Engineer: The target is glutathione peroxidase from Betaproteobacteria: MTDTPARPEMPDRLSTDPRSPHHVRAIFEHDIGIRFNGKDRGDVAEYCISEGWIRVPAGKTVDRKGQPLLIKLKGTVEAYYR

The starting antibody Fv, numbered sequentially along each chain, is: VH: QVQLQESGPGLVKPSETLSLTCTVSGGSVNKYWNFWGWIRQPPGKGLEWIGSINFRGITDYNPSLKSRVTISVDTSKNQFSLKMNSMTAADTAVYYCARGLRSEGSFGGGFGGHYFSYWGQGTLVTVSS VL: QSALTQPPSVSGAPGQRVAISCTGSSANIGAGNKVHWYQQLPRTAPKLLIYGNNKRPSGVPDRFSGSQSGTSASLVITGLQPEDEADYFCQSYDRSLEALVFGTGTKVTVL

A model of the two together, with the target as the first chain:
């Protein structure tokens, strides 16, 4: 690839988990922001705009592999390139 | 795009502490998806992972170095730092800071696997009496 | 003993194919941990070349490809170019060492 491809549109659903079918690595090459109920959050592991939720770490709780356990919060989601 | 720049002294005396800072632009140290790592390379030799820190300030260190390494993050300055105690001539190396992303795989302790998508230019640290 | 072993050097003429092995164990590649590859041009920082065994970041030519089988991985460069002369490192996670580990490195020389 000789030129950087155009930035993908921010999708309806995006996951930071590379195993997820909703993972779009090219988006993470850019500086992006996620707003939840009008406030920027840096702790978003996954979002869905149409269903109106984000997944975020639940305090210090971890799964059996030592990764943060995630909780779903319902609300208004905006995703954008900075 | 994320850019990283190491800063700190290029010369450290034996037994003293190395202190380096990495300044991040085009991205934020306070984001879930970013890991922030330190890697070193002795001149003419290979790469060694020192440790990484996540958005919450949780660290994952190479166990071979853990007893003398501290990595920290300063979200107000968008920086992360390395301190390494008890430096010796064997610690002479180019030190890189880097931005990491989560890798697929079997998850052991710490963060699990991650890989380094962007690297600073590196800074040579010489340990000499 | 290095967790990921690479040949110290390989060489080829322009246009040829070269392959670089990354030999691991059941504690790293054999545990299903993905392999990443970095290119380090002379006197520069490493640059991500391949991630997740076989995926290329934006801007990496398709003449670079990666694969994994069993406890080993391979980076292949087809159509070798003079600018490919560099050191190449594989990287994975080793659950026995509880660390990210880099391979021993391979110098590619273009003849």
């Amino acid at each position: 690839m000789t030129d950087t491809p155009a930035r993908p549109e921010m999708p309806d659903r995006l996951s930071t988990d590379p195993r997820s079918p909703h993972h779009v690595r090219a988006i993470f090459e850019h500086d992006i922001g996620i707003r939840f109920n009008g406030k920027d959050r840096g702790d978003v592991a996954e979002y869905c705009i149409s269903e109106g939720w984000i997944r975020v770490p639940a305090g210090k709780t971890v799964d059996r592999k030592g990764q943060p356990l995630l909780i779903k919060l319902k609300g208004t989601v905006e995703a954008y390139y900075r | 795009q994320v850019q990283l720049q190491e800063s700190g002294p290029g010369l450290v005396k034996p037994s003293e502490t190395l202190s380096l800072t990495c300044t991040v632009s085009g991205g934020s140290v306070n984001k879930y998806w970013n890991f922030w790592g330190w890697i070193r390379q002795p001149p003419g030799k290979g790469l060694e992972w020192i440790g990484s820190i996540n958005f919450r300030g949780i660290t994952d260190y190479n166990p071979s170095l853990k007893s003398r390494v501290t990595i920290s993050v300063d979200t107000s300055k968008n920086q992360f730092s390395l301190k390494m105690n008890s430096m010796t001539a064997a610690d002479t190396a180019v030190y890189y800071c880097a931005r990491g992303l989560r890798s697929e795989g079997s998850f052991g302790g710490g963060f699990g696997g991650h890989y380094f998508s962007y690297w600073g230019q590196g800074t040579l640290v010489t340990v000499s009496s | 003993q290095s967790a990921l072993t690479q040949p110290p050097s390989v060489s080829g003429a322009p246009g040829q194919r070269v392959a670089i092995s990354c030999t691991g164990s059941s504690a790293n590649i054999g545990a299903g941990n993905k392999v990443h590859w970095y290119q380090q041009l002379p006197r520069t920082a490493p640059k991500l070349l391949i991630y997740g065994n076989n995926k290329r970041p934006s801007g990496v030519p398709d003449r670079f490809s990666g694969s994994q089988s069993g406890t080993s991985a391979s980076l292949v460069i087809t159509g070798l170019q003079p600018e490919d002369e560099a050191d190449y490192f594989c990287q994975s996670y080793d659950r026995s060492l509880e660390a990210l580990v880099f391979g021993t490195g391979t110098k590619v020389t273009v003849l």

Analyst: All structures and binding effects here are predicted from modelled interfaces, not measured.

Engineer: Will VH K31R and E104Y with VL P57L engage the target more strongly?

Analyst: No, less strongly, by prediction. Originally, VH Lys31 in CDR-H1 hydrogen-bonds to target Ile32's backbone, VH Glu104 in CDR-H3 rests against target Pro18 and Arg19, and VL Pro57 grazes the target. The variant cannot be placed reliably, leaving the cause unclear.

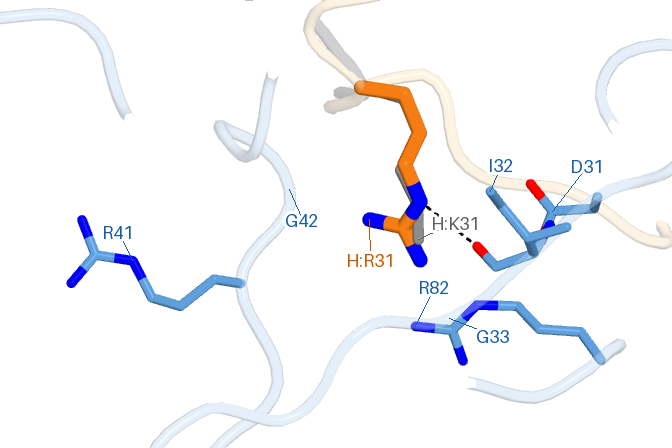
VH K31R near target Asp31, Ile32 and Arg82, with old side chains gray, new ones orange and target residues blue. Here and below, any dashes link polar atoms that lie close in one sampled model; the text goes by what most predictions agree on, which may be fewer bonds.

Engineer: How do VH K31T, F55M and G112A affect affinity?

Analyst: Predicted affinity decreases. The swaps remove Lys31's charge and CDR-H2 Phe55's ring, which lies against target Asp43; Gly112 has no steady contact. The new pose is too uncertain to explain the drop.

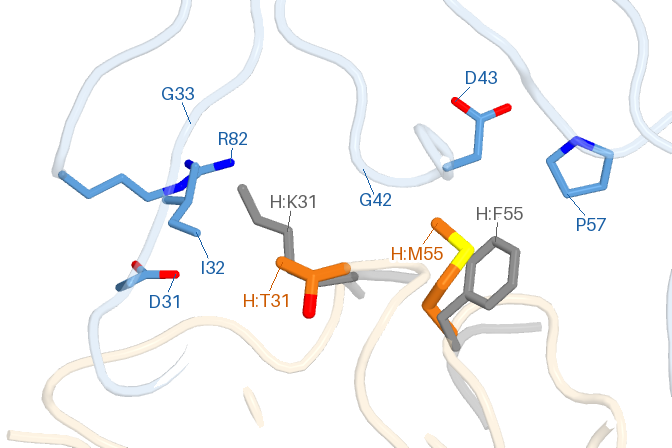
VH K31T and F55M near target Ile32, Gly42 and Asp43.

Engineer: Do VH Y32L, R102M and F111L make it stick better?

Analyst: No, modelled binding worsens, with no dependable pose. In the baseline, VH Tyr32 spans target Thr16, Asp43, Val44, Ala45 and Pro57, a patch leucine may cover poorly. VH Arg102 and the Phe111 backbone hydrogen-bond to target Gln67.

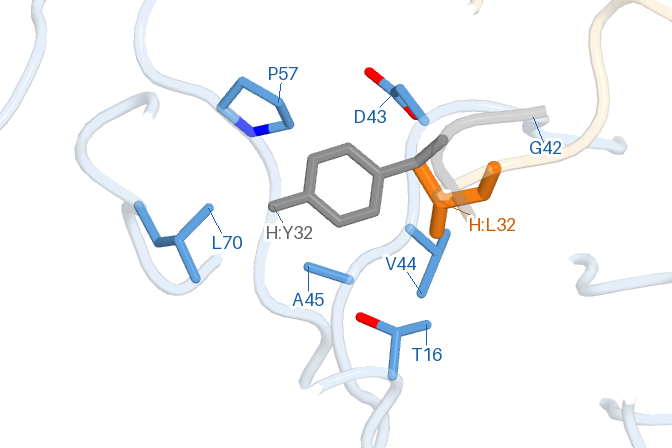
VH Y32L, overlaid on the earlier pose, near target Thr16, Asp43 and Pro57.

Engineer: Are VH E104D and Y118E with VL Y51H a gain-of-binding combination?

Analyst: No, a loss is predicted. The swaps shorten VH Glu104, put an acid near target Glu29 and shrink the VL framework ring touching target Arg25. Repulsion is possible, but the placement is unreliable.

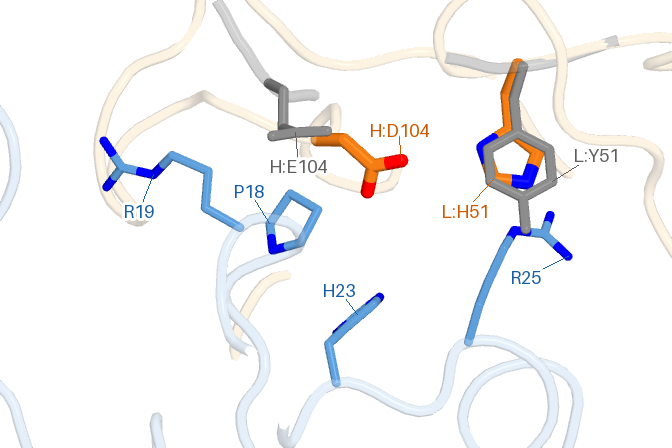
VH E104D and VL Y51H, overlaid on the earlier pose, near target Pro18, Arg19 and Arg25.

Engineer: VH K31R, E104Y and Y115D would impair recognition. True?

Analyst: Not true; predicted recognition improves greatly, making this the baseline. VH Asp115 turns tyrosine's hydrogen bond with target Arg25 into a salt bridge. VH Tyr104 spreads over target Asp17, Pro18, Arg19 and Gln67, while VH Arg31 meets target Gly42. K31R and E104Y fared worse alongside VL P57L, so the salt bridge is a plausible contributor, though not isolated.

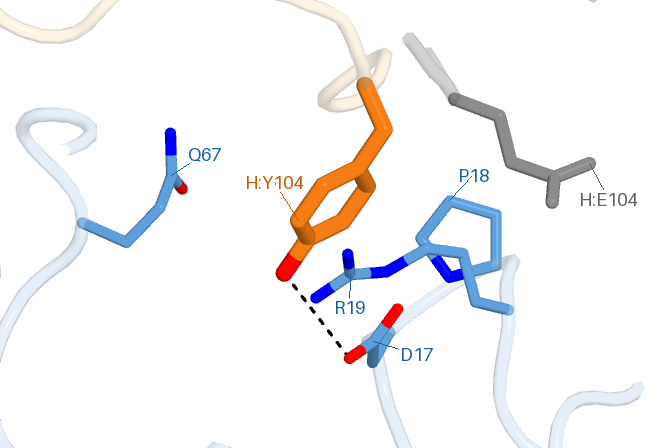
VH E104Y near target Asp17, Pro18, Arg19 and Gln67.

Engineer: Will VH N34L and F55Y with VL Y51H and K55Q strengthen engagement?

Analyst: Yes, in the prediction, and all four carry forward. VL His51 keeps tyrosine's contact with target Arg25 and adds a hydrogen bond. VH Tyr55 still meets target Asp43; the other two swaps make no steady contact. Elsewhere, VH Arg31 gains a salt bridge to target Asp31, and VH Tyr118 and VL Ser58 gain bonds to the target's backbone. The benefit may be shared.

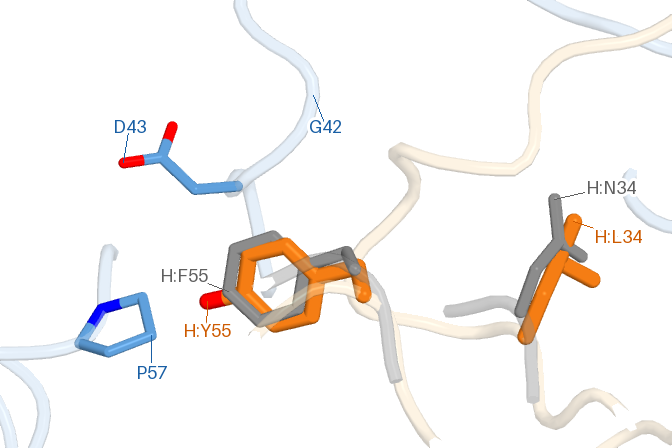
VH F55Y and N34L with target Gly42, Asp43 and Pro57.

Engineer: What do VH W33Y, S106Y and F107Y with VL S58R do to affinity?

Analyst: Computed affinity falls sharply. VH Trp33 in CDR-H1 touches target Thr16, Phe28, Ile32 and Ile34; tyrosine loses Ile34, perhaps underfilling this hydrophobic patch. VL Arg58 in CDR-L2 bonds to target Pro5's backbone but loses serine's bonds to Ala6 and Glu29. VH Tyr106 and Tyr107 find no steady partner.

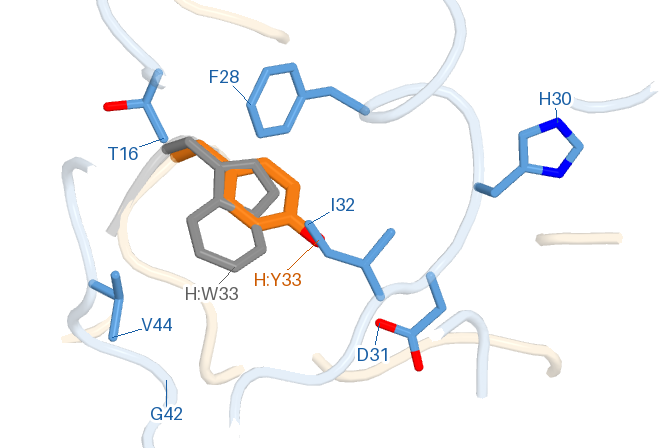
VH W33Y near target Thr16, Phe28 and Ile32.

Engineer: Does it stick better with VH L101F, S103R, Y104E and Y118K?

Analyst: No, predicted binding worsens. Among these CDR-H3 swaps, Phe101 adds target Glu29 to leucine's contacts with Arg25 and Phe28, and Glu104 rests against target Arg19. However, VH Arg103 brings like charge near Arg25, and VH Lys118 loses tyrosine's bond to Glu29's backbone, which may outweigh those additions.

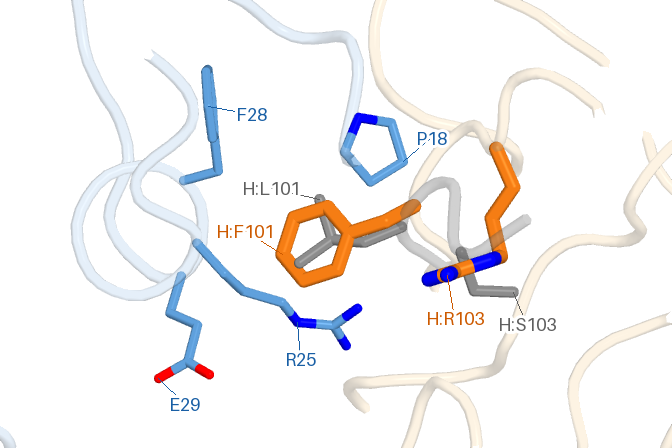
VH L101F and S103R near target Pro18, Arg25, Phe28 and Glu29.

Engineer: Do VH Y104I and G105S with VL S58D count as gaining binding?

Analyst: Yes, a gain is predicted, giving a new baseline. VH Ile104 sits against target Pro18 and Arg19, which tyrosine by now only brushes, and VH Ser105 adds a backbone hydrogen bond to Arg19. VL Asp58 keeps the bond to target Ala6 but releases Glu29, which gains a salt bridge from VH Arg99 and a hydrogen bond from VH Ser117. Better loop fit and charge pairing may both help.

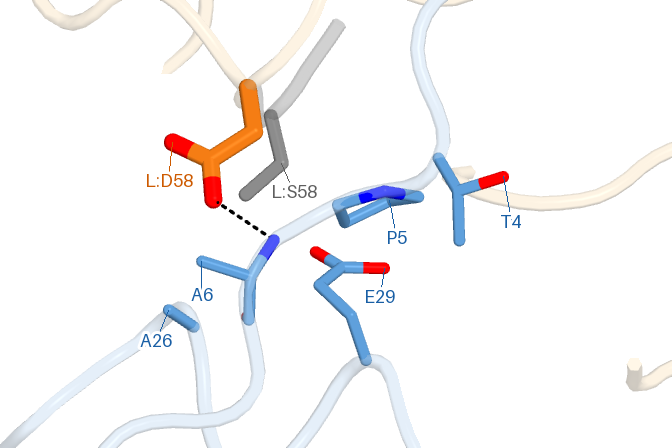
VL S58D near target Pro5, Ala6 and Glu29.

Engineer: VH L101N, R102A, S103Q and Y118M would impair recognition. True?

Analyst: True, and severely, by prediction. In the baseline, VH Leu101 contacts target Arg25 and Phe28, VH Arg102 and Ser103 border target Pro18, and VH Tyr118 bonds to target Glu29's backbone. Stripping several supports may unseat CDR-H3, but no trustworthy pose emerges.

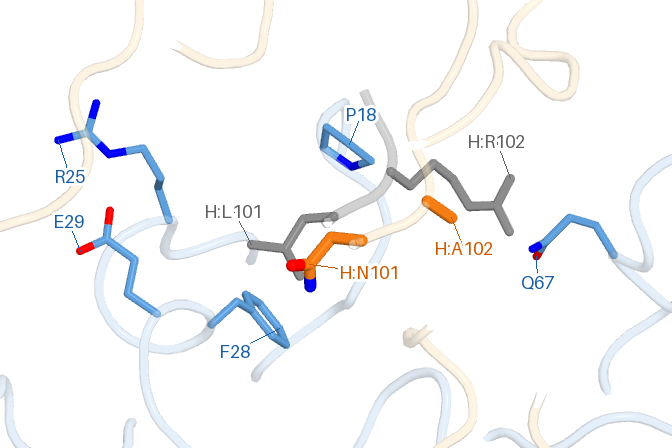
VH L101N and R102A near target Pro18, Arg25 and Phe28.

Engineer: Will VH R31F, L101N, F107R and Y118K engage more strongly?

Analyst: No, far less strongly in the model. VH Phe31 touches target Gly42 and Arg82 but forfeits arginine's bonds to Asp31 and Ile32. Polar VH Asn101 loses target Phe28, VH Arg107 loses phenylalanine's contact with target Lys65, and VH Lys118 only skims target Glu29. Any of these could matter.

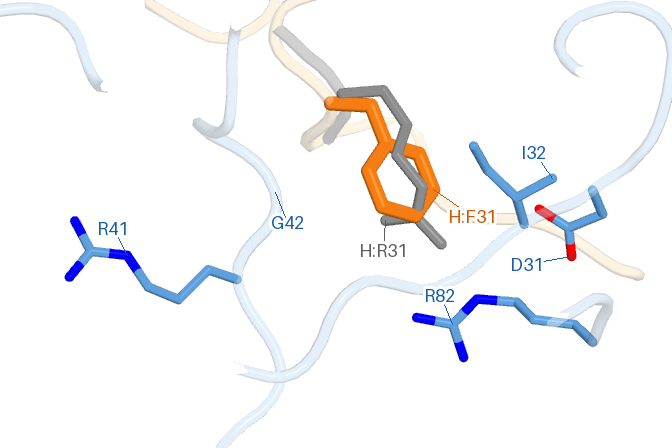
VH R31F near target Asp31, Ile32, Gly42 and Arg82.

Engineer: How does affinity respond to VH R56L, R99L and F107M?

Analyst: Predicted affinity drops steeply. Leucine side chains cannot hydrogen-bond, so VH position 56 loses target Gly59's backbone, and position 99 loses both Phe28's backbone and the Glu29 salt bridge. VH Met107 shifts from target Lys65 to Arg64, apparently without compensating.

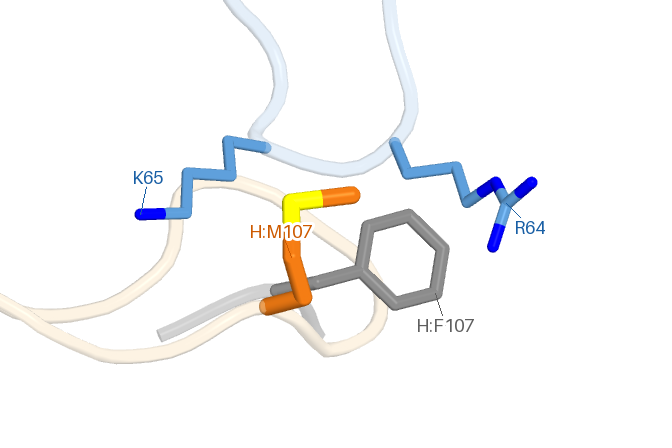
VH F107M near target Arg64 and Lys65.

Engineer: Do VH G27K, Y32R, Y55R and R102L improve sticking?

Analyst: No, binding is expected to be much worse. VH Gly27 grazes target Asp31, both VH tyrosines rest against target Asp43, and VH Arg102 meets target Pro18. Nearby acids might seem to invite positive charges, but the rings' broad surfaces may matter more. An uncertain pose leaves this unresolved.

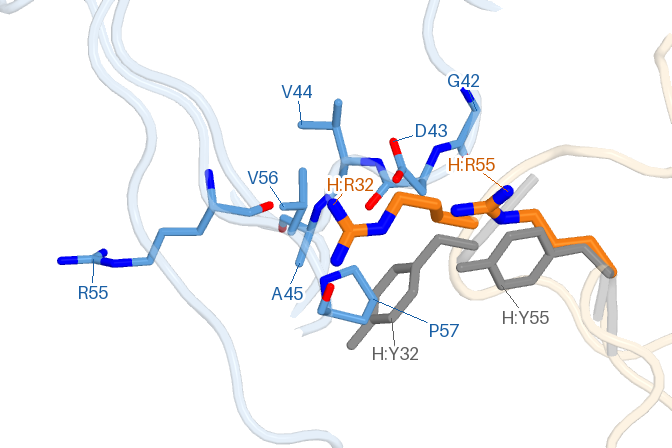
VH Y32R and Y55R, overlaid on the earlier pose, near target Asp43, Ala45 and Pro57.

Engineer: Are VH G27S, R56T and D115Y with VL D58Y a binding gain?

Analyst: No, a large loss is predicted. Restoring VH Tyr115 removes the target Arg25 salt bridge, and VH Thr56 loses target Gly59. VL Tyr58 trades target Ala6 for a backbone bond to Glu29, while VH Ser27 still just skims target Asp31. The salt bridges from VH Arg31 and Arg99 also vanish, suggesting wider disruption.

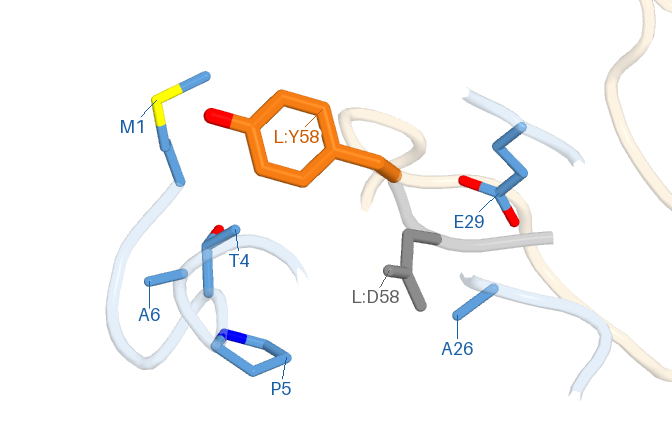
VL D58Y near target Pro5, Ala6 and Glu29.

Engineer: VH Y55N, R99K, S103G and S105R would impair recognition. True?

Analyst: True; modelled recognition suffers badly. VH Lys99 keeps the charge but loses arginine's bonds to target Phe28 and Glu29, suggesting reach and geometry matter. VH Asn55 leaves target Asp43, while VH Gly103 and Arg105 keep their predecessors' contacts. VH Ser117 and Tyr118 also release Glu29.

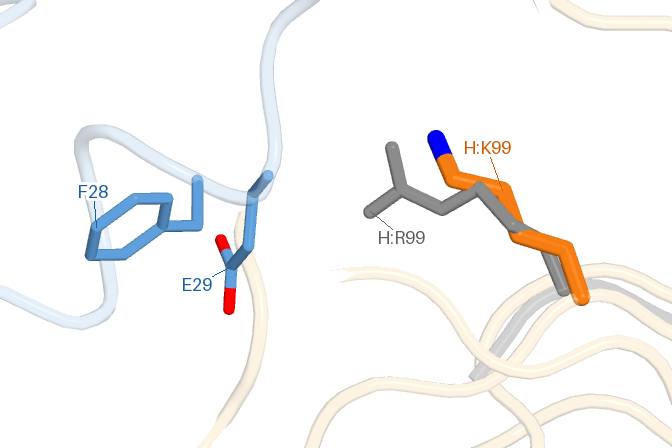
VH R99K near target Phe28 and Glu29.

Engineer: Which design is best overall?

Analyst: The one carrying VH K31R, N34L, F55Y, E104I, G105S and Y115D with VL Y51H, K55Q and S58D. It has a confidently modelled interface and far better predicted binding than the start: VH: QVQLQESGPGLVKPSETLSLTCTVSGGSVNRYWLFWGWIRQPPGKGLEWIGSINYRGITDYNPSLKSRVTISVDTSKNQFSLKMNSMTAADTAVYYCARGLRSISSFGGGFGGHDFSYWGQGTLVTVSS VL: QSALTQPPSVSGAPGQRVAISCTGSSANIGAGNKVHWYQQLPRTAPKLLIHGNNQRPDGVPDRFSGSQSGTSASLVITGLQPEDEADYFCQSYDRSLEALVFGTGTKVTVL

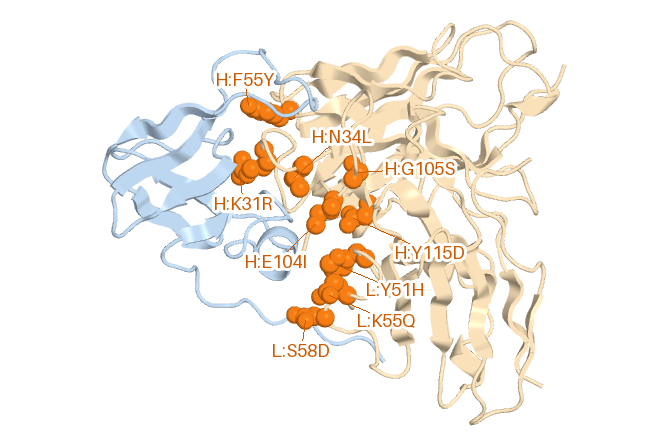
The final complex, target pale blue and binder pale orange, with changed side chains as orange spheres.

Engineer: What does this target want from a binder?

Analyst: The predictions favor matched charges beside well-covered hydrophobic patches. VH Asp115 and VL His51 serve target Arg25, while VH Arg99 and Arg31 pair with target Glu29 and Asp31. Aromatic VH Tyr32 and Tyr55 cover the target's Asp43 region, and VH Trp33 and Leu101 supply nonpolar bulk around target Phe28. VH Ile104 fits against target Pro18 and Arg19, with VH Arg56, VH Tyr118 and VL Asp58 bonding to the target's backbone.

Designs fare worse when they replace VH Arg99, shrink the CDR-H1 aromatics, make VH position 101 polar, add positive charge near target Arg25 or put bulky residues at VL position 58. Because the swaps come in groups, these preferences remain inferences.